# Reshaping a minibinder for a Siphonobacter lipocalin-like protein

The target is a lipocalin-like domain-containing protein from Siphonobacter.

Target sequence: MKKSLMLLALSAAFIFGCKKDDDNTNDGGTNNTKAALIKTWQSQSVVAYDVNSVIKQLPIYARGGSANLYDFGSFSVTFKSDGTFQRNDLDGANTTGTWALASDNKTITMTSTSGAVLKYSAESVTDKTATFKYILNVKNPTGIDAQIIDKAKSLGSPVQDGAYLNLVVTPK

Starting minibinder: SSESSKELIKAILERLEELLPKIAEMRRENVGNEDILKFMSDTMNEIFEEIRPNPEGPKLIVIIIKVFSKILEELESQ

Here is the predicted structure of the unmutated complex.
């Protein structure tokens, strides 16, 4: 079947072209993670961990959920290739500044135009999803930290030092 | 199904009701507070794993957290 062979050859040429482009972009691990980060991320789910000695996990938000403790639907973060970021926080704050990924391919540091520093640990990053770990500032909470701590307290759940959020995010 | 979800909710609520009697039993048996706290955290994780696949499970999160937080408060007040 000469038509079937020509279709297979055409398909192989397209597949080979894609693979060749990947080979030509042989980036180190840092480059691959950094490139995958460069997009606008929105929250898919948020869970607090190590809230206290008994409350080891506290589900807060799932996109499309009907019984979320708090609505993270407006949260987003954009990492740009020019080294700038934009972030819409839970408290409604819009923050801009510069970002960097450390050589460990995990530590994301955002420095706002006012000089405020915020860090995520990128626990996983793909083109389709990421998980950012954020350690709550329990000692002097402001913004998102205060919102989460106040919500947990309203349920009778005190928040201990070392409590953290896992933010599962997807492209917007 | 709705009937399957109602059975899960009922089972979880019954399990929550048995927590205080169980903890009182553990105290009568001289189980230390650290072991009681581990029992509580393990039990909560088990409950969350049971409700995770159920679309009605998120409705239980608030009451689960309130029950465990109340028990923790009682333990720490002693």
């Amino acid at each position: 079947m000469k038509k079937s062979l020509m279709l297979l050859a055409l398909s192989a040429a397209f597949i080979f072209g894609c693979k060749k482009d990947d080979d030509n972009t042989n980036d180190g691990g840092t480059n691959n993670t950094k490139a995958a980060l460069i997009k606008t991320w929105q929250s898919q789910s948020v869970v607090a961990y190590d809230v206290n000695s008994v409350i080891k996990q506290l589900p807060i938000y799932a996109r499309g959920g009907s019984a979320n403790l708090y609505d993270f639907g407006s949260f987003s973060v954009t990492f740009k290739s020019d080294g700038t970021f934009q972030r819409n926080d839970l408290d409604g704050a819009n923050t801009t500044g510069t970002w960097a990924l450390a050589s460990d391919n995990k530590t994301i540091t955002m420095t706002s135009t006012s000089g405020a520093v915020l860090k995520y640990s990128a626990e996983s990053v793909t083109d389709k999803t990421a998980t950012f770990k954020y350690i709550l500032n329990v000692k002097n909470p402001t913004g998102i930290d205060a919102q989460i701590i106040d919500k947990a307290k309203s349920l009778g759940s005190p928040v201990q030092d070392g409590a953290y959020l896992n933010l599962v995010v997807t492209p917007k | 199904s709705s009937e399957s979800s109602k059975e899960l909710i009922k089972a979880i609520l019954e399990r929550l009701e048995e927590l205080l009697p169980k903890i009182a039993e553990m105290r009568r048996e001289n189980v230390g507070n650290e072991d009681i706290l581990k029992f509580m955290s393990d039990t909560m994780n088990e409950i969350f794993e049971e409700i995770r696949p159920n679309p009605e499970g998120p409705k239980l999160i608030v009451i689960i957290i309130k029950v465990f937080s109340k028990i923790l408060e009682e333990l720490e007040s002693q």

All structures and binding outcomes here are computational estimates, and none has been measured.

## M44->V

Changing the binder's M44, in helix 2, to valine is predicted to impair binding. Methionine rests against target I55, and the shorter valine may not reach it, but this variant's pose is too uncertain to tell. The starting design remains the template, the best design so far and the base for the next change.

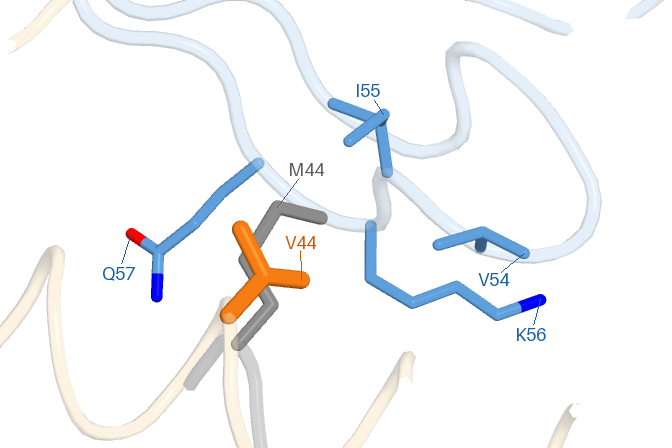
M44->V, with the old side chain in gray, the new one in orange and target V54, I55, K56 and Q57 in blue. The close-ups each come from a single predicted structure, whose polar contacts are dashed; the text counts only contacts that most of the models share.

## M44->Y/E73->A

With M44->Y/E73->A, the design is more likely to bind, by the model. Tyrosine keeps the contact with target I55 and adds a hydrogen bond to the backbone of target Q57. Binder position 73 has no lasting contact before or after. That points to the tyrosine, which offers both a nonpolar ring and a polar tip, though neither change is tested alone. Both enter the template.

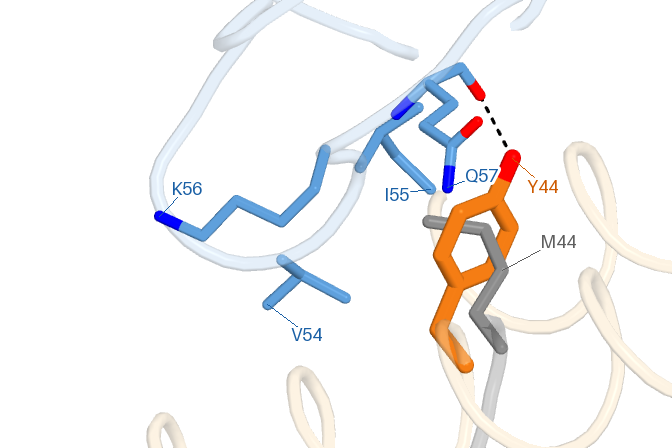
M44->Y beside target V54, I55, K56 and Q57.

## V62->Y

V62->Y, in helix 3, is predicted to improve binding greatly. Valine only grazes target L69. Tyrosine settles against target L58, P59, L69 and L155, and hydrogen-bonds to the backbone of P59 and L69. The ring probably fills a hydrophobic space that valine leaves open, while its hydroxyl finds polar partners. Y62 is carried forward.

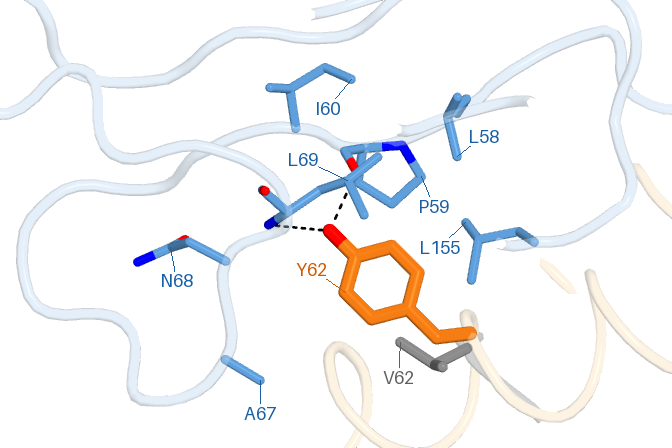
V62->Y among target residues including L58, P59, L69 and L155.

## P58->W/K66->Y

By the model, the P58->W/K66->Y variant is less likely to bind. Binder position 58 trades target A67 for target P59, and the new tyrosine only brushes target L155, where lysine lay against it. The binder also shifts, perhaps to accommodate the added rings. Their effects cannot be separated, and neither is kept.

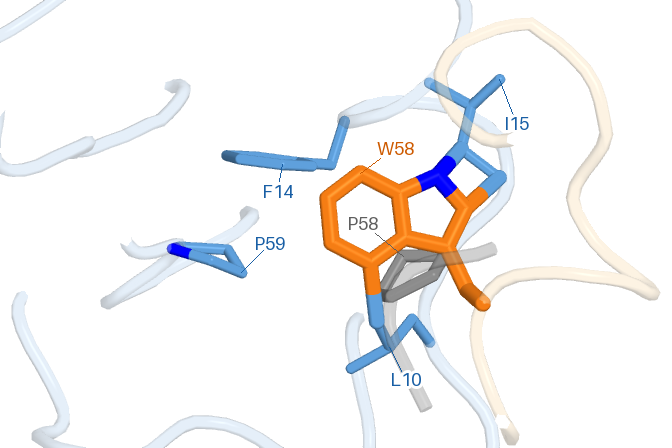
P58->W near target L10, F14, I15 and P59, with the old binder laid onto the new pose.

## I61->S

I61->S is predicted to impair binding severely. In helix 3, isoleucine covers target P59. Serine instead touches target L58 and hydrogen-bonds to the P59 backbone. The binder moves, and although its E56 gains hydrogen bonds to target S66, its Y62 loses those to target P59 and L69. The new polar contacts seem a poor trade for a hydrophobic fit that helps position Y62.

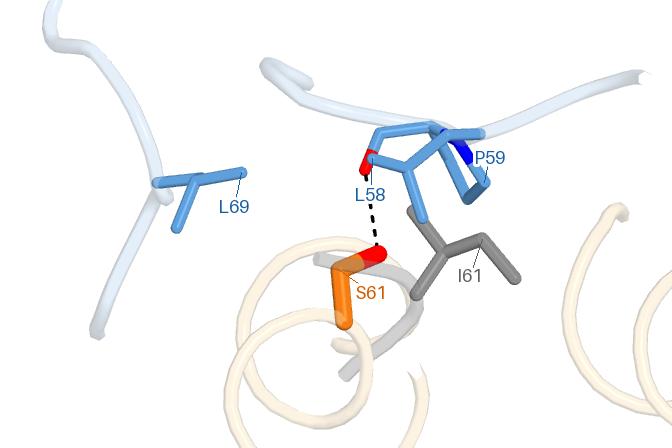
I61->S with target L58, P59 and L69, the old binder overlaid on the new pose.

## S41->Y

The model finds the S41->Y variant far less likely to bind. The small serine in helix 2 sits against target V54, whereas tyrosine meets target K56 and the pose changes. Contacts appear elsewhere, with target A67 and S157, but do not rescue the variant. There may be too little room here for a ring, and the template keeps S41.

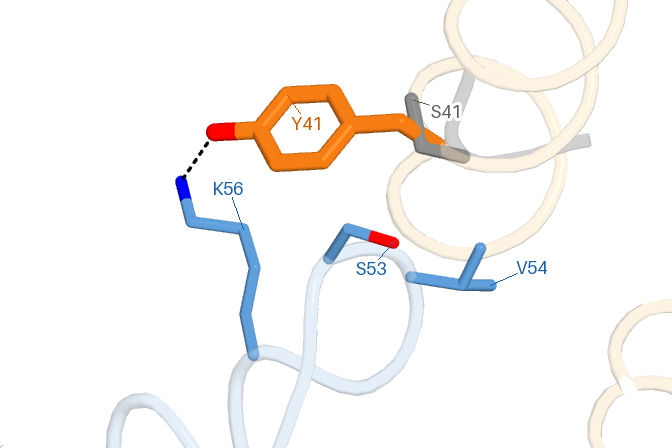
S41->Y beside target S53, V54 and K56, with the old binder superimposed on the new pose.

## R52->T/I65->Y

Together, R52->T/I65->Y leave predicted binding about the same. Binder position 52 exchanges a faint contact with target Q57 for contact with target L10. At binder position 65, tyrosine retains target I55 and L155, reaches target L58 and hydrogen-bonds to target S157. Meanwhile, binder I61 loses target P59, and binder Y62 and K66 lose target L155. Gains and losses plausibly cancel, and the template stands.

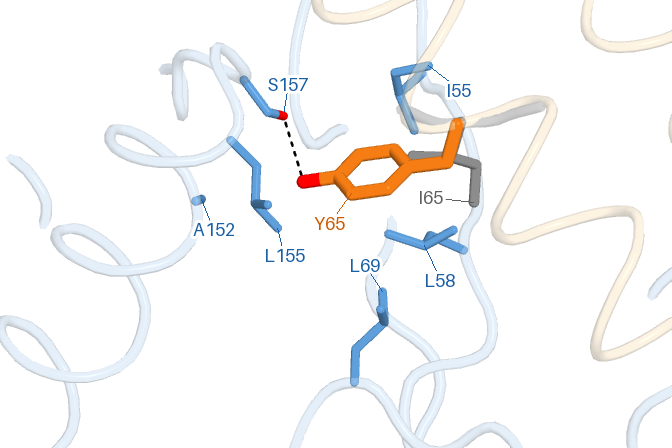
I65->Y among target I55, L58, L155 and S157, with the old binder laid onto the new pose.

## L72->E

L72->E is predicted to impair binding. Leucine, late in helix 3, lies against target N52 and V54. Glutamate holds on to V54 alone, and the pose shifts. A charged group is costly to shield from water, so it probably makes a poorer neighbor for that valine. The template retains L72.

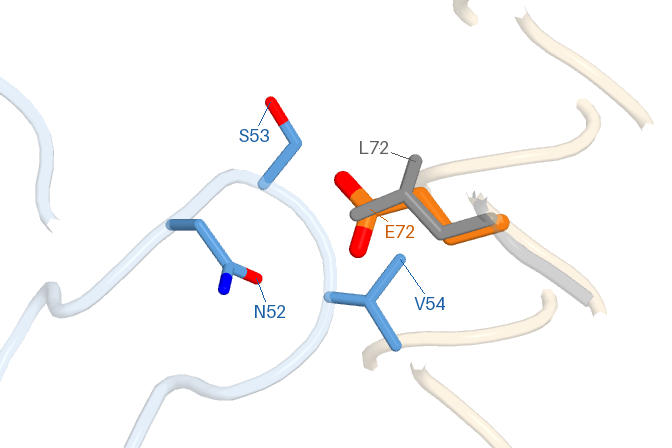
L72->E near target N52, S53 and V54, the old binder overlaid on the new pose.

## I61->Y

I61->Y makes the design less likely to bind, by the model. Tyrosine touches target P59 just as isoleucine does, but the binder shifts and its Y62 again loses the hydrogen bonds to the target backbone. Since both a smaller and a larger residue disturb Y62, the shape of isoleucine appears to matter. I61 stays.

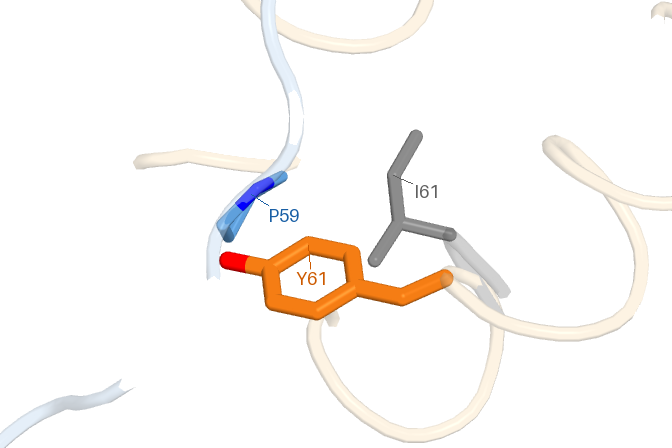
I61->Y next to target P59.

## N45->S/P58->L

The pair N45->S/P58->L is predicted to improve binding. In helix 2, asparagine only skims target K56 and Q57, while the shorter serine hydrogen-bonds to Q57. At binder position 58, proline's contact with target A67 goes, and leucine finds no steady partner. Binder Y62 also gives up its hydrogen bond to target L69.

Serine's bond may explain the gain, or leucine may suit helix 3 better than proline, but no variant separates the two. Both join the template.

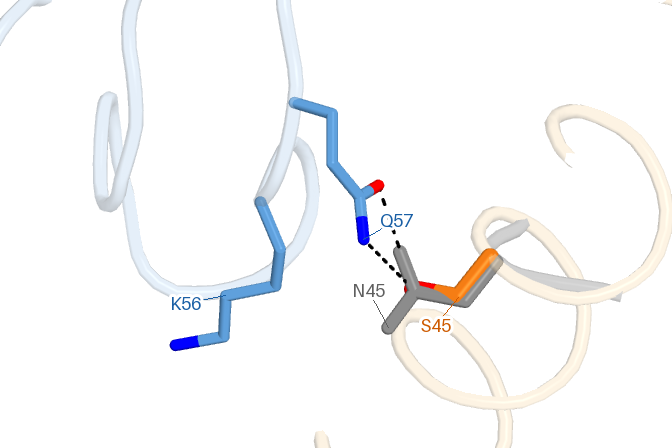
N45->S beside target K56 and Q57, with the old binder superimposed on the new pose.

## S5->T

With S5->T, the design is about as likely to bind as the template, by the model. This position lies in helix 1, where neither serine nor threonine has a steady contact with the target, so little effect is unsurprising. The change is not adopted.

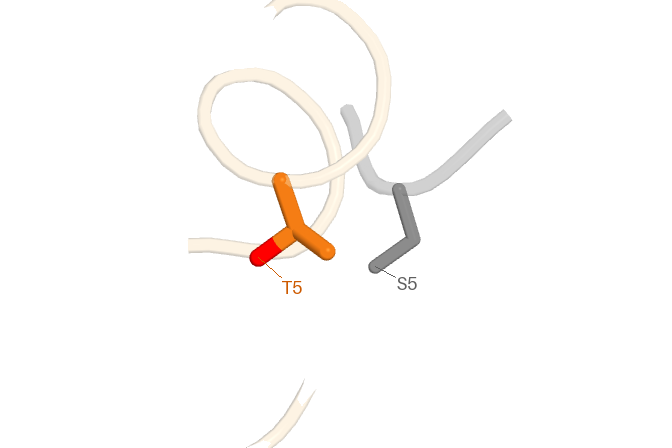
S5->T, with no target residue close enough to draw.

## K59->A/I65->F

K59->A/I65->F is predicted to impair binding. Alanine removes lysine's glancing contact with target S66. Phenylalanine keeps isoleucine's partners, target I55 and L155, and adds target L58 and S157. However, the pose shifts: binder Y44 no longer lies against target Q57, and binder S69 loses its hydrogen bond to target S157. These losses may outweigh the ring's wider reach, and both changes are dropped.

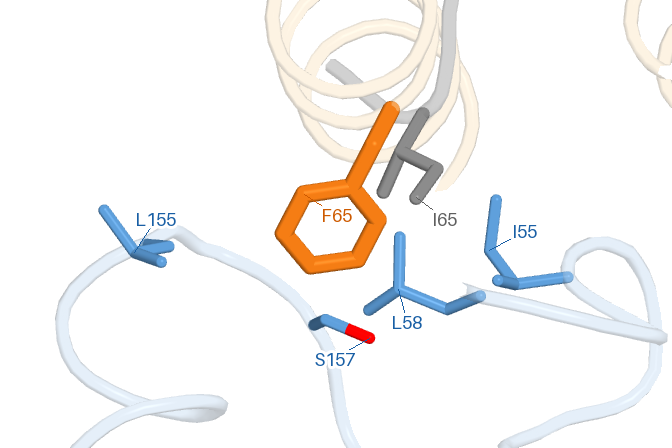
I65->F among target I55, L58, L155 and S157.

## N30->G/I65->F

The N30->G/I65->F variant is less likely to bind, according to the model. Binder position 30 is in a loop and has no steady target contact either way. Phenylalanine again extends to target L58 and S157, while helix 2 loosens: binder S41 loses target K56, and binder Y44 and S45 lose contacts with target Q57. The ring is the likelier cause, and the template is unchanged.

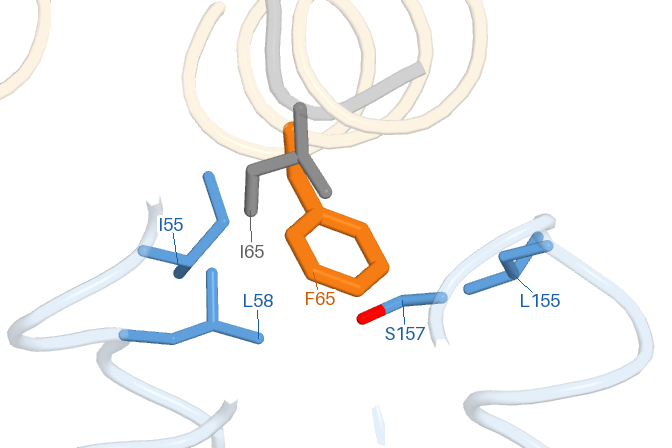
I65->F with target I55, L58, L155 and S157 around it.

## I65->F/F68->V

Combining I65->F/F68->V is predicted to impair binding sharply. Binder F65 makes the same broader contacts, and valine at binder position 68 touches target I55 as well as the original partner, target V54. Helix 2 once more loses contacts with target K56 and Q57. Removing the ring at 68 may cost useful hydrophobic surface, though the contacts do not explain the size of the drop. Neither change is kept.

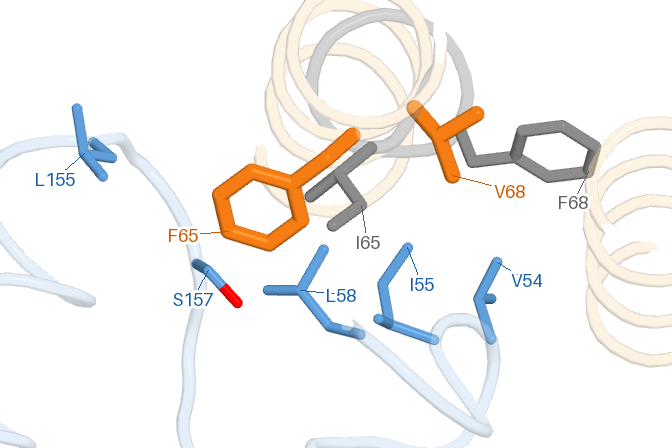
I65->F/F68->V beside target V54, I55, L58, L155 and S157.

## I65->L/S69->T

By the model, I65->L/S69->T leaves the design far less likely to bind. Leucine keeps target I55 but swaps target L155 for target L58. Threonine hydrogen-bonds to the backbone of target L155, where serine bonded to target S157. Binder Y62 also loses target L58 and its bond to the target P59 backbone. Even conservative changes can evidently unsettle their neighbors, though the share of each is unknown. The template keeps I65 and S69.

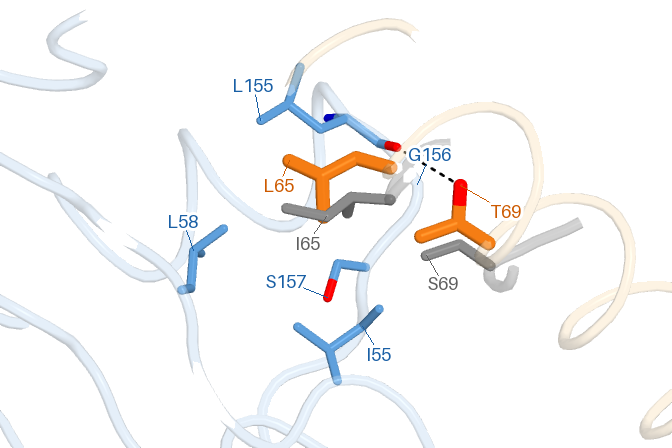
I65->L/S69->T near target I55, L58, L155, G156 and S157.

## S41->T/I61->W

S41->T/I61->W is predicted to impair binding greatly. Threonine keeps target K56 and gains a hydrogen bond to the backbone of target S53, but loses target V54. Tryptophan stays on target P59. As the pose shifts, binder Y62 parts from target L58 and binder I65 from target I55. Both positions have responded poorly to extra bulk before, so either change could be responsible. Both are discarded.

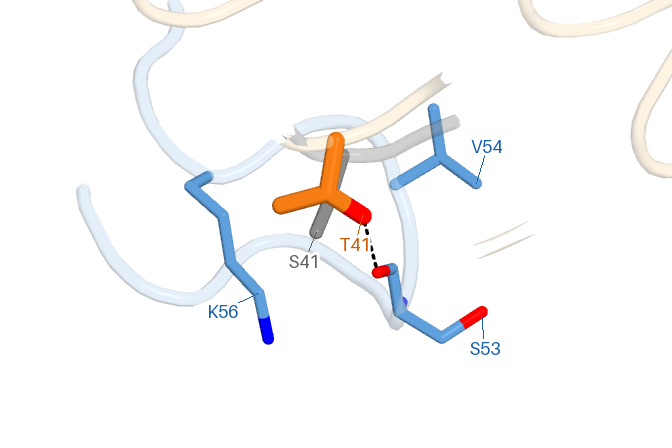
S41->T beside target S53, V54 and K56.

## I65->F

On its own, I65->F makes the design less likely to bind, by the model. The ring adds target L58 and S157 as before, and binder Y62 regains its hydrogen bond to target L69. Yet Y62 loses target L155, binder S41 loses target K56, and binder S69 loses its bond to target S157. Phenylalanine alone is enough for a predicted loss, apparently because its reach comes at the expense of other contacts. I65 stays.

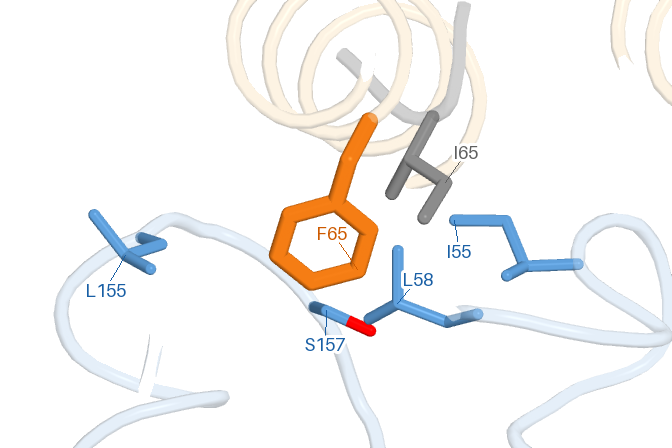
I65->F surrounded by target I55, L58, L155 and S157.

## The final design

The best design carries M44->Y/N45->S/P58->L/V62->Y/E73->A. By the model, it is far more likely to bind than the starting design, and its interface is predicted with confidence.

Final sequence: SSESSKELIKAILERLEELLPKIAEMRRENVGNEDILKFMSDTYSEIFEEIRPNPEGLKLIYIIIKVFSKILAELESQ

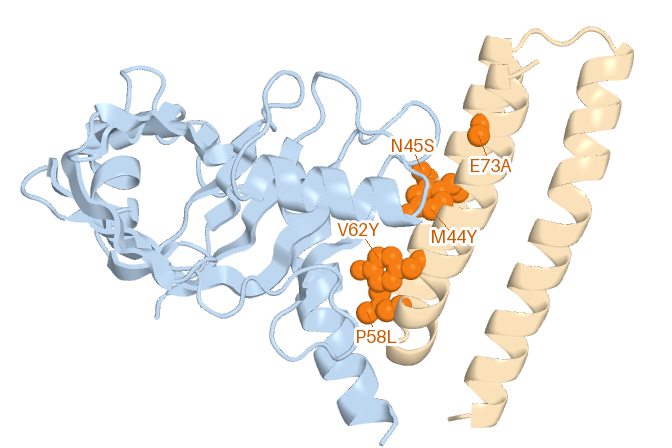
The whole final complex, with the target in pale blue, the binder in pale orange and side chains that differ from the start as orange spheres.

## What this target wants from a binder

The predictions favor a binder whose helices 2 and 3 grip the target from V54 to P59, with helix 3 also covering target L155 to S157. The clearest gain comes from tyrosine at binder position 62, which lies among target L58, L69 and L155 and hydrogen-bonds to the target P59 backbone. Binder Y44 and S45 supply hydrogen bonds to target Q57, though each arrives alongside another change.

Around them, the model prefers isoleucine at binder position 61, against target P59, and at 65, against target I55 and L155. The binder's hydrophobic M40, F68 and L72 surround target V54, and its F48 meets target F16, Q57 and P59. Small serines appear to suit binder position 41, beside target V54 and K56, and position 69, bonded to target S157.

The predictions argue against bulk at binder position 41, valine at 44, serine or a large ring at 61, phenylalanine at 65 and glutamate at 72. Above all, they favor judging a change by the whole interface, since a side chain can gain contacts while costing its neighbors theirs.